# A nanobody against an actinomycete CAP domain: design review

The binder covered a largely helical face of a CAP domain-containing protein from Actinomycetes, where glutamates and glutamines lay among leucines, methionines and alanines. It was a 122-residue nanobody that met this surface with all three CDR loops. No structure or affinity was measured; every pose and outcome below came from a computational model.

Target sequence: MAELVNHARAEAGCPALRIDERLANAAQRHSADMAERNYFSHTSPDGASFVDRARAAGYPRPGGENIAKGQRSAEQVMESWMQSSGHRANILNCRFTALGMGLDTRGWVWTQVFGR

Starting nanobody: QVQLVESGGGSVQPGESLRLSCQASGRVTFMLRMAWYRQAPGKQRELVARINVVGREDYGDSAWGRFTISRDNTRNTVYLQMTSLNVEDTAVYYCNGKAFGPNPRVRFADYWGRGTQVTVSS

Structure prediction before any mutation:
Amino acid sequence: MAELVNHARAEAGCPALRIDERLANAAQRHSADMAERNYFSHTSPDGASFVDRARAAGYPRPGGENIAKGQRSAEQVMESWMQSSGHRANILNCRFTALGMGLDTRGWVWTQVFGR
Amino acid sequence: QVQLVESGGGSVQPGESLRLSCQASGRVTFMLRMAWYRQAPGKQRELVARINVVGREDYGDSAWGRFTISRDNTRNTVYLQMTSLNVEDTAVYYCNGKAFGPNPRVRFADYWGRGTQVTVSS
């Protein structure tokens, strides 16, 4: 996933993102929670946002989140995100420096969290 | 499978203009970069123009400010407006697109059209 993201960013002239374990933990927990409790939203049932989740994982400046459901490969999910202007804007935001990814195959729920 | 289909080629006289089109058909995919290449008989294929995901354009030396690339993401189409054509522009023009691959074994894919002939002669 990071290779695909950073290739798209290089095409846009943005610096590469580094993988951050704290963002990855937040993203993985959100994917697992969406699969476990059967919902699909940036907001958890308890009201938490991606900002809340990332800060709880120790990352101080989260910047954006993309989610997807049903795609069976990283290439498919990137294709879908890049076709959507809102999701694409997160991926191509040159001010972001860090990335975390999560996937739960019980529902094929993908979470992508960006940090400044 | 994605196919790129060029159109708009033909025969013109020196100084005239042509507009080439290339449309992706089959399964729709997002193109990270689209480009036009050309190959004259006995010569190597050369870049004419390319346009990336944010609309940044790059031109090969052969375009000499005479050609303009553009893309229409809603129609999944790229264009090449060619003006002030001369005999040295005679070539087969190929559309090229770069995208994410169809599966994890092929992370990125390049697609090529069959080409369209442009002939400039008096």
């Amino acid at each position: 996933m990071a290779e695909l993201v950073n290739h798209a960013r290089a095409e846009a002239g943005c610096p590469a993102l580094r993988i951050d374990e704290r963002l990855a933990n937040a993203a993985q927990r959100h994917s697992a929670d969406m699969a476990e409790r059967n919902y699909f939203s940036h907001t958890s049932p308890d009201g938490a946002s991606f900002v809340d989740r990332a800060r709880a994982a120790g990352y101080p400046r989260p910047g954006g989140e993309n989610i997807a459901k049903g795609q069976r490969s990283a290439e498919q999910v990137m294709e879908s995100w890049m076709q959507s202007s809102g999701h694409r804007a997160n991926i191509l935001n040159c001010r972001f420096t860090a990335l975390g990814m999560g996937l739960d195959t019980r529902g094929w729920v993908w979470t992508q969290v960006f940090g400044r | 499978q994605v196919q790129l289909v060029e159109s708009g080629g033909g025969s013109v006289q020196p100084g005239e203009s042509l507009r080439l089109s290339c449309q992706a058909s089959g399964r729709v995919t997002f193109m990270l970069r689209m480009a036009w290449y050309r190959q004259a008989p006995g010569k190597q294929r050369e870049l004419v123009a390319r346009i990336n995901v944010v609309g940044r354009e790059d031109y090969g030396d052969s375009a000499w400010g005479r050609f303009t690339i553009s893309r229409d993401n809603t129609r999944n189409t790229v264009y090449l407006q060619m003006t002030s054509l001369n005999v040295e522009d005679t070539a087969v023009y190929y559309c090229n697109g770069k995208a994410f691959g169809p599966n994890p074994r092929v992370r990125f894919a390049d697609y090529w059209g069959r080409g369209t002939q442009v002939t400039v002669s008096s």

Numbering runs sequentially along each chain and follows no antibody scheme. At the start, CDR1 lay by target Glu79, Met82 and Gln83, and its Arg33 formed a salt bridge with target Glu11. CDR2 covered target Glu11, Ala12 and Leu92, while CDR3 reached Glu3, Leu4, His7 and Met78. A script chose the changes, and each mutant was built on and compared with the parent, the best design up to that point.

## 1. F30D+P104N

By the model's reckoning, F30D+P104N was a far weaker binder than the parent. In CDR1, Phe30 had rested against target Met82 and Gln83, its backbone hydrogen-bonded to Glu79, while CDR3's Pro104 had met target Ser73. The mutant could not be placed reliably. Aspartate plausibly suited neither the greasy methionine nor the nearby acid, though losing the proline may also have mattered.

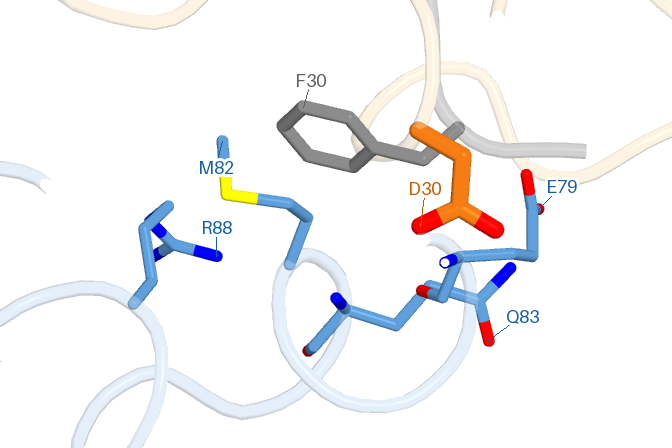
F30D laid onto the parent's pose by target Glu79, Met82, Gln83 and Arg88, with the old side chain gray, the new one orange and target residues blue. Here and below, any dashes link polar atoms that lie close in one sampled model; the text follows the consensus of the predictions, so the two can differ.

## 2. T29N+P104L

When T29N+P104L was evaluated, it was predicted to bind more weakly than the parent. Binder Thr29 had hydrogen-bonded to target Glu79. Asparagine can form such bonds too, but with a different reach, and leucine lacks proline's restraint on the loop. With no dependable pose, the two effects could not be separated.

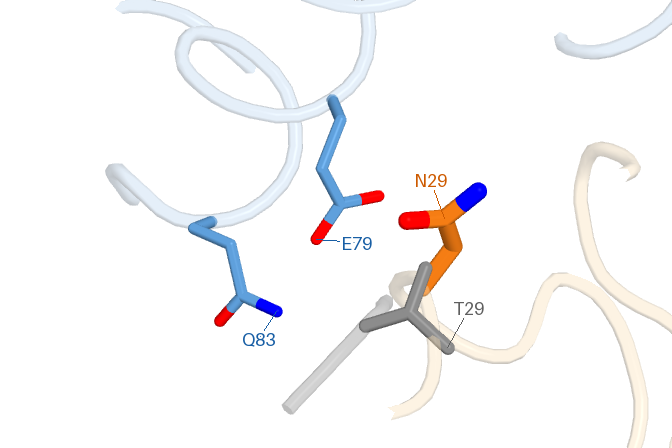
T29N beside target Glu79 and Gln83.

## 3. F30I+V54Y

The F30I+V54Y mutant was predicted to bind the target far worse. Isoleucine kept binder position 30 hydrophobic but gave up the flat ring beside target Met82. In CDR2, a bulky tyrosine replaced the valine that had touched target Ala12. Either shape may have fitted poorly, and the model settled on no clear pose.

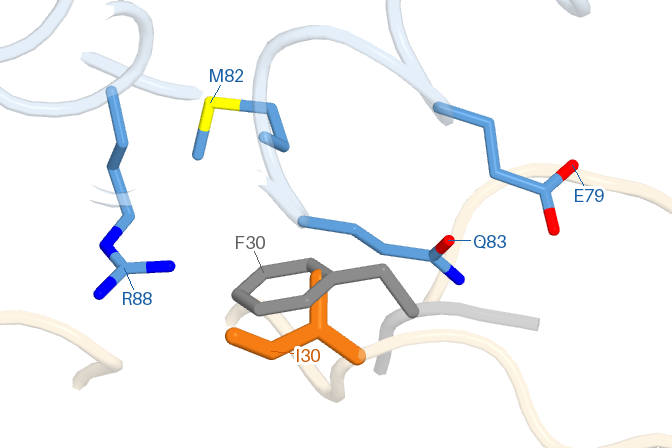
F30I near target Glu79, Met82, Gln83 and Arg88.

## 4. V28F+G101S

The predicted affinity of V28F+G101S, compared with the parent's, was higher. Binder Val28 had only grazed target Glu79 and Gln83, whereas Phe28 lay across Glu75, Gln76 and Glu79. Such polar residues have methylene stems on which a ring can rest. Nearby, binder Thr29 gained a hydrogen bond to target Gln83, and Phe30 reached target Arg88.

CDR3's Ser101, like the glycine before it, merely brushed target Glu75. The contacts therefore pointed to Phe28, although it was not tested alone. Both changes were carried forward.

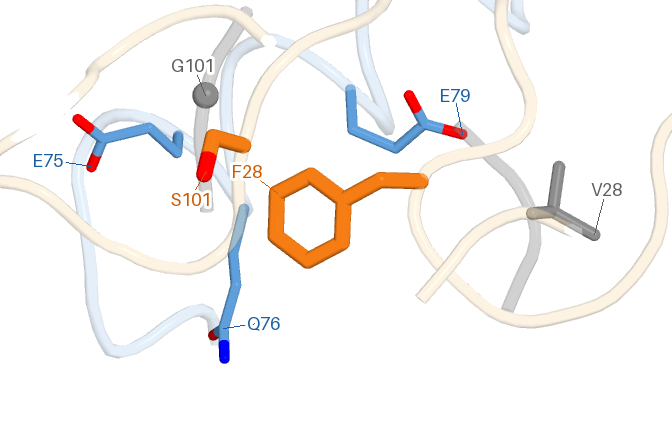
V28F+G101S by target Glu75, Gln76 and Glu79, with the old binder laid onto the new pose.

## 5. L32H+S101H

Versus the parent, L32H+S101H was expected to be much the weaker binder. CDR1's Leu32 had sat against target Ala8, whose methyl group offers a polar ring nothing to bond with. The other histidine added bulk to CDR3 near target Glu75. No trustworthy pose emerged to show which mattered, and the parent was kept.

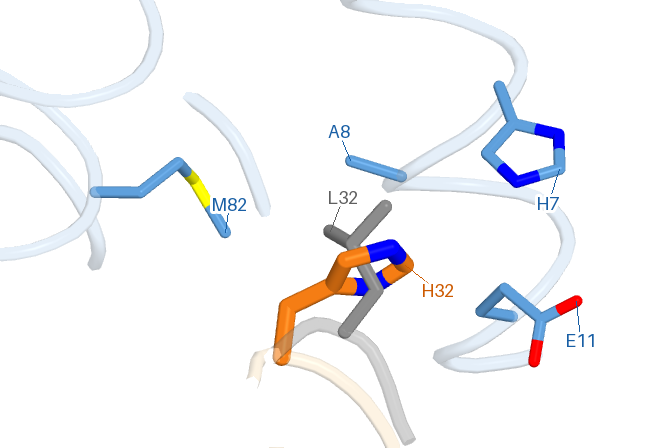
L32H among target His7, Ala8, Glu11 and Met82.

## 6. T29A+F108V

The model reckoned T29A+F108V a far weaker binder than the parent. Alanine removed the hydroxyl of binder Thr29, a residue bonded to target Gln83 and, through a backbone hydrogen bond, to Glu79. Valine shortened CDR3's Phe108, which had covered target Leu4 and His7. The pose became uncertain, and neither change could be singled out.

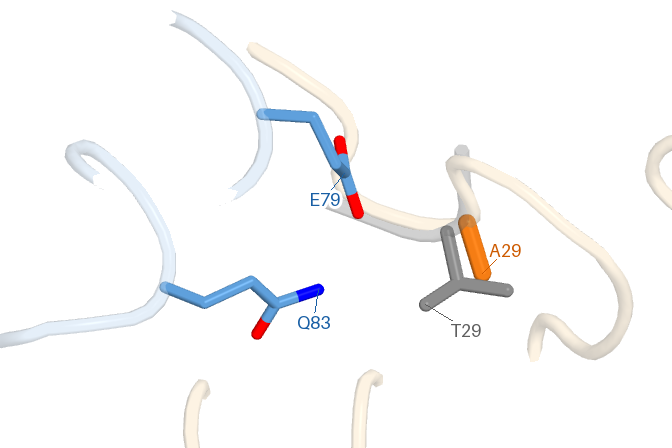
T29A laid onto the parent's pose beside target Glu79 and Gln83.

## 7. F28Y+V53Q

On evaluation, F28Y+V53Q was computed to bind more weakly than the parent. Binder Tyr28 touched the same target residues as phenylalanine had. Binder Gln53 kept valine's contacts with target Glu11, Ala12 and Leu92, and added a hydrogen bond to the backbone of Ala8. The contacts thus did not explain the decline. Drawing polar groups out of water may have cost more than the new bond repaid.

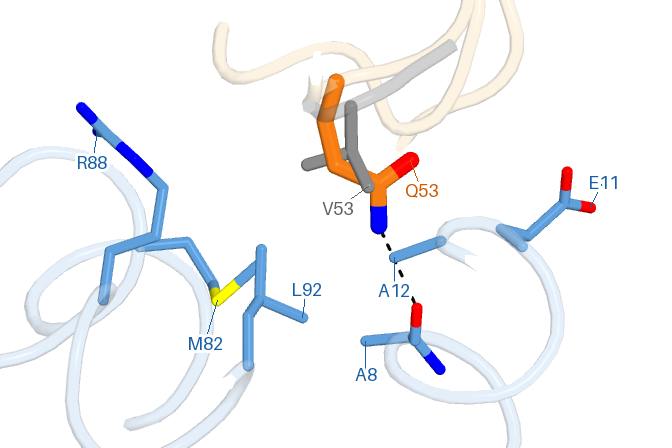
V53Q near target Ala8, Glu11, Ala12 and Leu92.

## 8. L32N+F108H

In the model, L32N+F108H bound the target far worse, and its position on the surface was unresolved. Both changes put polar groups at hydrophobic contacts, binder position 32 facing target Ala8 and position 108 facing Leu4 and His7. Together with mutant 5, this suggested that Ala8 preferred a nonpolar partner, though a second change clouded each case.

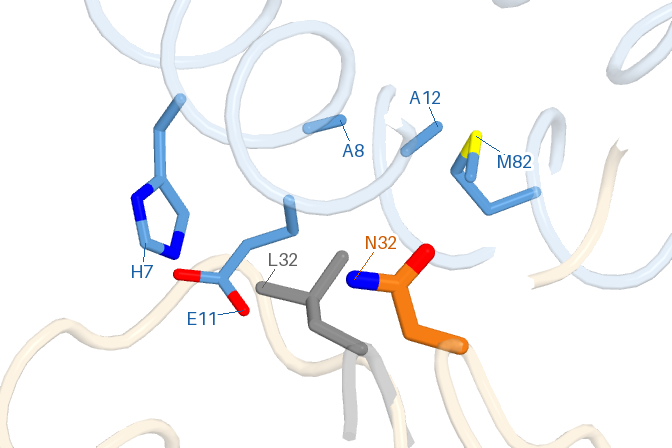
L32N near target His7, Ala8, Glu11, Ala12 and Met82.

## 9. T29S+R107G

Set against the parent's, the modelled affinity of T29S+R107G was lower. Binder Ser29 kept a hydroxyl yet lost threonine's hydrogen bonds, only skimming target Glu79 and Gln83. Threonine's methyl may have helped hold the local geometry. In CDR3, Gly107 gave up arginine's salt bridges to target Glu3 and Glu75 and most of its contact with Leu4. Contact with target Glu11 also shifted from binder Val53 to Asn52. The decline could not be assigned to either change alone.

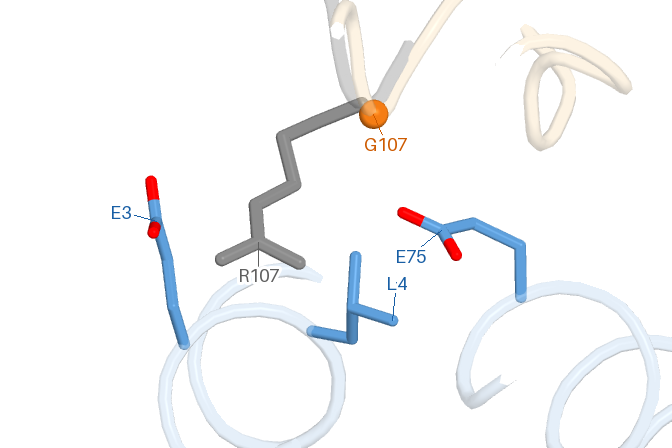
R107G by target Glu3, Leu4 and Glu75.

## 10. R56S+F100V

Versus the parent, R56S+F100V was predicted to be a much weaker binder. CDR2's Arg56 had hardly reached target Ala12, but CDR3's Phe100 had nestled among Leu4, Met78, Glu79 and Met82. The mutant gave no reliable pose. The likelier cause was that valine was too short to span this mostly hydrophobic patch.

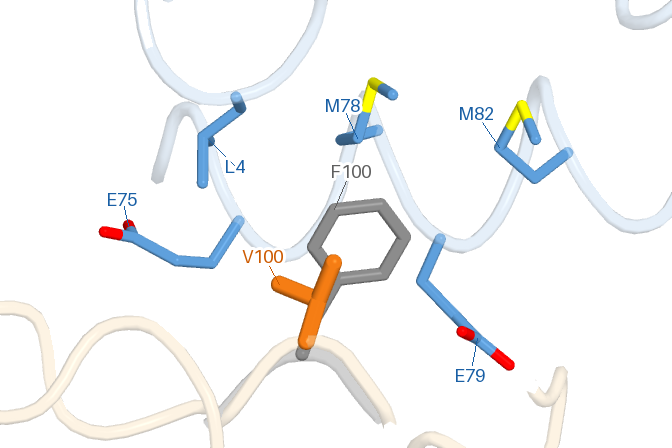
F100V near target Leu4, Met78, Glu79 and Met82.

## 11. F28D+F108V

By the model's estimate, F28D+F108V was a far weaker binder than the parent, with no well-defined pose. Binder Asp28 replaced a ring with a negative charge beside target Glu75 and Glu79, which plausibly repelled it. Position 108 again lost its ring over target Leu4 and His7, but its share in the outcome remained unknown.

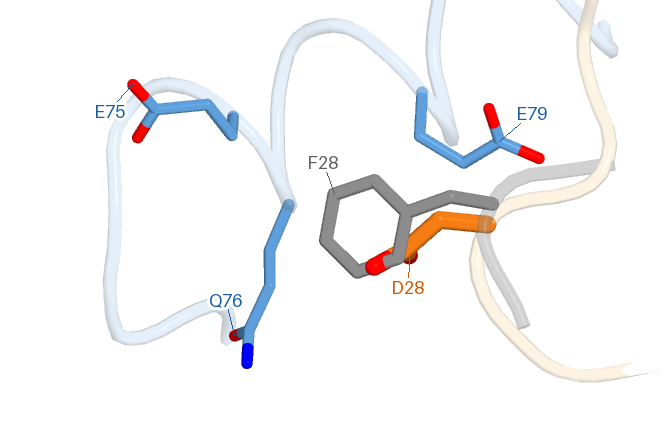
F28D laid onto the parent's pose by target Glu75, Gln76 and Glu79.

## 12. F100Y+V106R

Once evaluated, F100Y+V106R was predicted to bind more strongly than the parent. Binder Tyr100 stayed against target Leu4 and Met78 and formed a hydrogen bond to the Leu4 backbone, presumably through its hydroxyl. It no longer lay against Glu79 or Met82, and binder Lys98 lost a salt bridge to target Glu11.

Binder Val106 had made no lasting contact, and Arg106 just reached target Glu75. The tyrosine's bond and extra positive charge near an acidic surface may both have helped. This mutant became the parent.

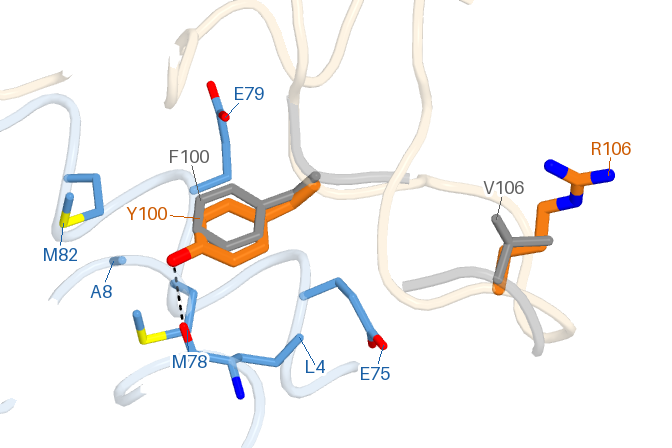
F100Y+V106R near target Leu4, Glu75, Met78, Glu79 and Met82.

## 13. R107G+F108V

The R107G+F108V mutant was computed to bind the target better. Binder Gly107 surrendered the salt bridges to target Glu3 and Glu75, and Val108 kept His7 but let go of Leu4. Binder Lys98 regained its salt bridge to target Glu11, while framework Asn76 lost a hydrogen bond to target Gln83.

These contacts, mostly losses, did not account for the gain. Each change had appeared earlier in poorer mutants, with other partners and before Tyr100 and Arg106 were present. Perhaps the smaller pair let the altered CDR3 settle better. Both were retained.

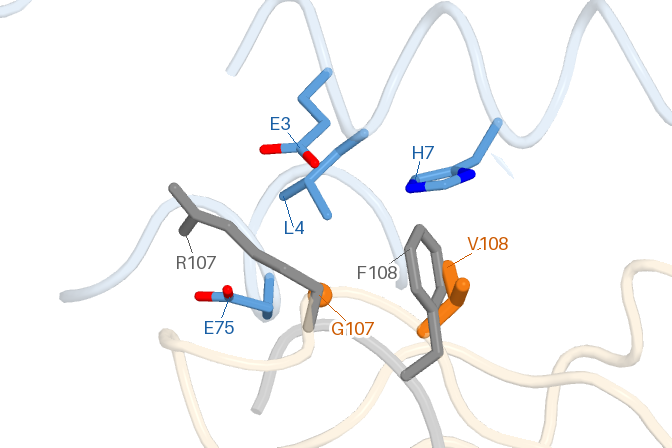
R107G+F108V by target Glu3, Leu4, His7 and Glu75.

## 14. N52L+N103D

Relative to the parent's, the expected affinity of N52L+N103D was far lower. CDR2's Asn52 had hydrogen-bonded to the backbone of target Glu11, which a leucine side chain cannot do. CDR3's Asp103 introduced an acid where asparagine had skirted target Glu75. Either could have contributed, but the pose was too uncertain to tell.

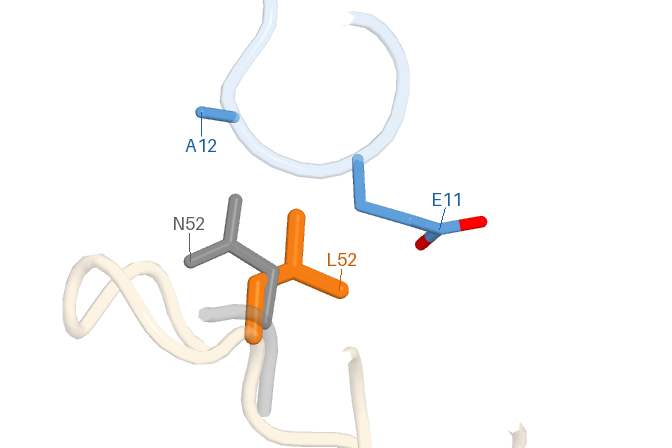
N52L laid onto the parent's pose beside target Glu11 and Ala12.

## 15. F28L+Y100R

Versus the parent, F28L+Y100R was modelled as much the weaker binder, and it found no convincing pose. Binder Leu28 offered less flat surface to target Glu75, Gln76 and Glu79. Binder Arg100 put a charge where tyrosine had met target Leu4 and Met78. The result fitted a preference for aromatic rings at both positions without isolating either.

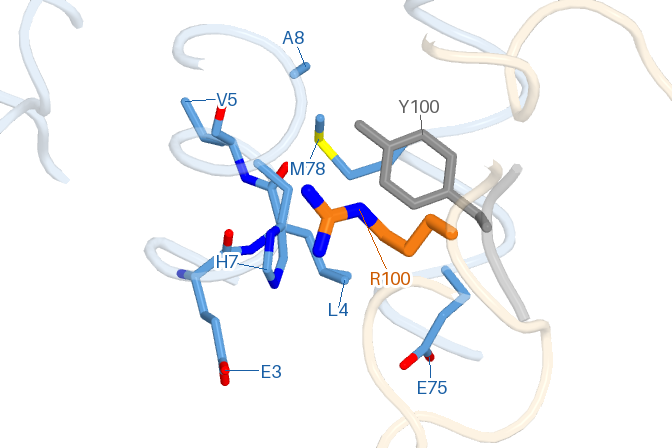
Y100R laid onto the parent's pose near target Leu4, His7, Ala8 and Met78.

## 16. E57P+K98Y

By the model's reckoning, E57P+K98Y was a stronger binder than the parent. CDR3's Tyr98 leaned against target Glu11 in place of lysine's salt bridge, and framework Asn76 recovered its hydrogen bond to target Gln83. Binder position 57 made no persistent contact before or after. Proline may have stiffened CDR2, and removing the glutamate may have eased repulsion from the acidic site. Both changes were adopted, their separate contributions unknown.

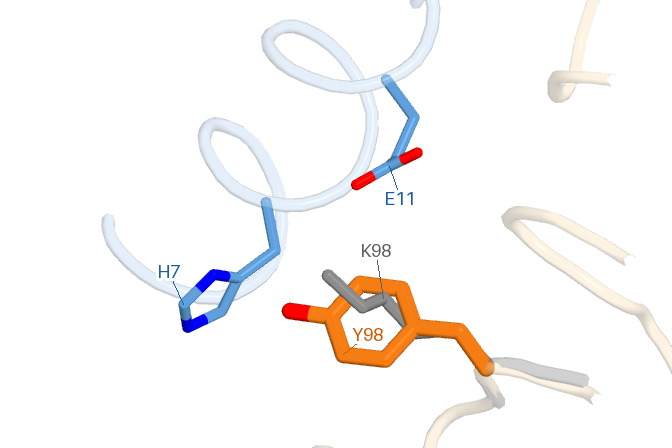
K98Y beside target His7 and Glu11.

## 17. R27D+V53R

When R27D+V53R was evaluated, it was predicted to bind far more weakly than the parent. CDR1's Asp27 reversed a charge at the edge of the site, near target Gln76. Binder Arg53 put a long, charged chain where valine had fitted against target Glu11, Ala12 and Leu92, with target Arg88 close by. No pose was credible, but the outcome, like that of mutant 7, suggested that this spot suited a compact nonpolar residue.

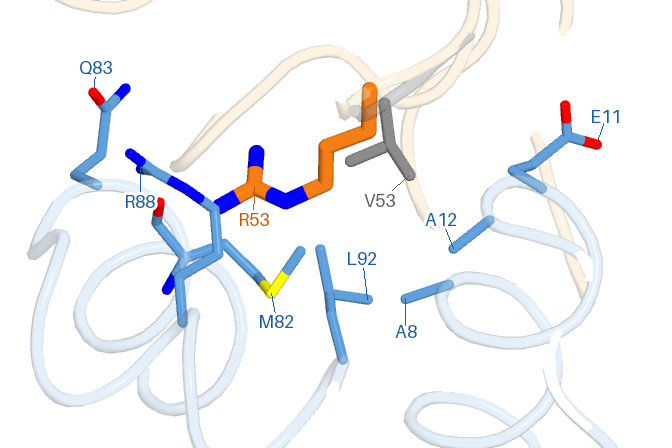
V53R laid onto the parent's pose near target Glu11, Ala12, Arg88 and Leu92.

## The best design

Mutant 16 was the best overall, carrying V28F+E57P+K98Y+F100Y+G101S+V106R+R107G+F108V. It was predicted to bind far better than the starting nanobody, and its interface was modelled with confidence.

Final nanobody: QVQLVESGGGSVQPGESLRLSCQASGRFTFMLRMAWYRQAPGKQRELVARINVVGRPDYGDSAWGRFTISRDNTRNTVYLQMTSLNVEDTAVYYCNGYAYSPNPRRGVADYWGRGTQVTVSS

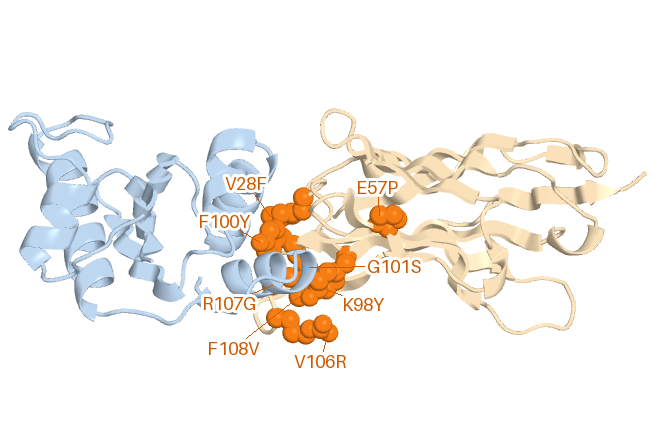
The whole final complex, with the target pale blue, the binder pale orange and side chains that differ from the start as orange spheres.

## What the target wants

Since changes always came in pairs, preferences at single positions are inferences. The predictions favored aromatic rings on the binder: Phe28 across target Glu75, Gln76 and Glu79, Phe30 against Met82, Gln83 and Arg88, and Tyr100 against Leu4 and Met78, with a hydrogen bond to the Leu4 backbone. They also favored nonpolar Leu32 opposite target Ala8 and compact Val53 by Ala12 and Leu92.

The polar anchors to preserve were binder Thr29, bonded to target Glu79 and Gln83, and Asn52, bonded to the Glu11 backbone. Binder Arg33, never varied, formed a salt bridge to that glutamate, and framework Asn76 bonded to target Gln83. The salt bridges from binder positions 98 and 107 were dispensable in the right setting, with tyrosine at 98 and with Gly107 and Val108 together.

The predictions argued against new acids near target Glu75 and Glu79, non-aromatic residues at binder positions 28, 30 and 100, and polar or charged ones at 32 and 53. They also cautioned against judging a design by its salt bridges and hydrogen bonds alone, or dismissing a change after one pairing.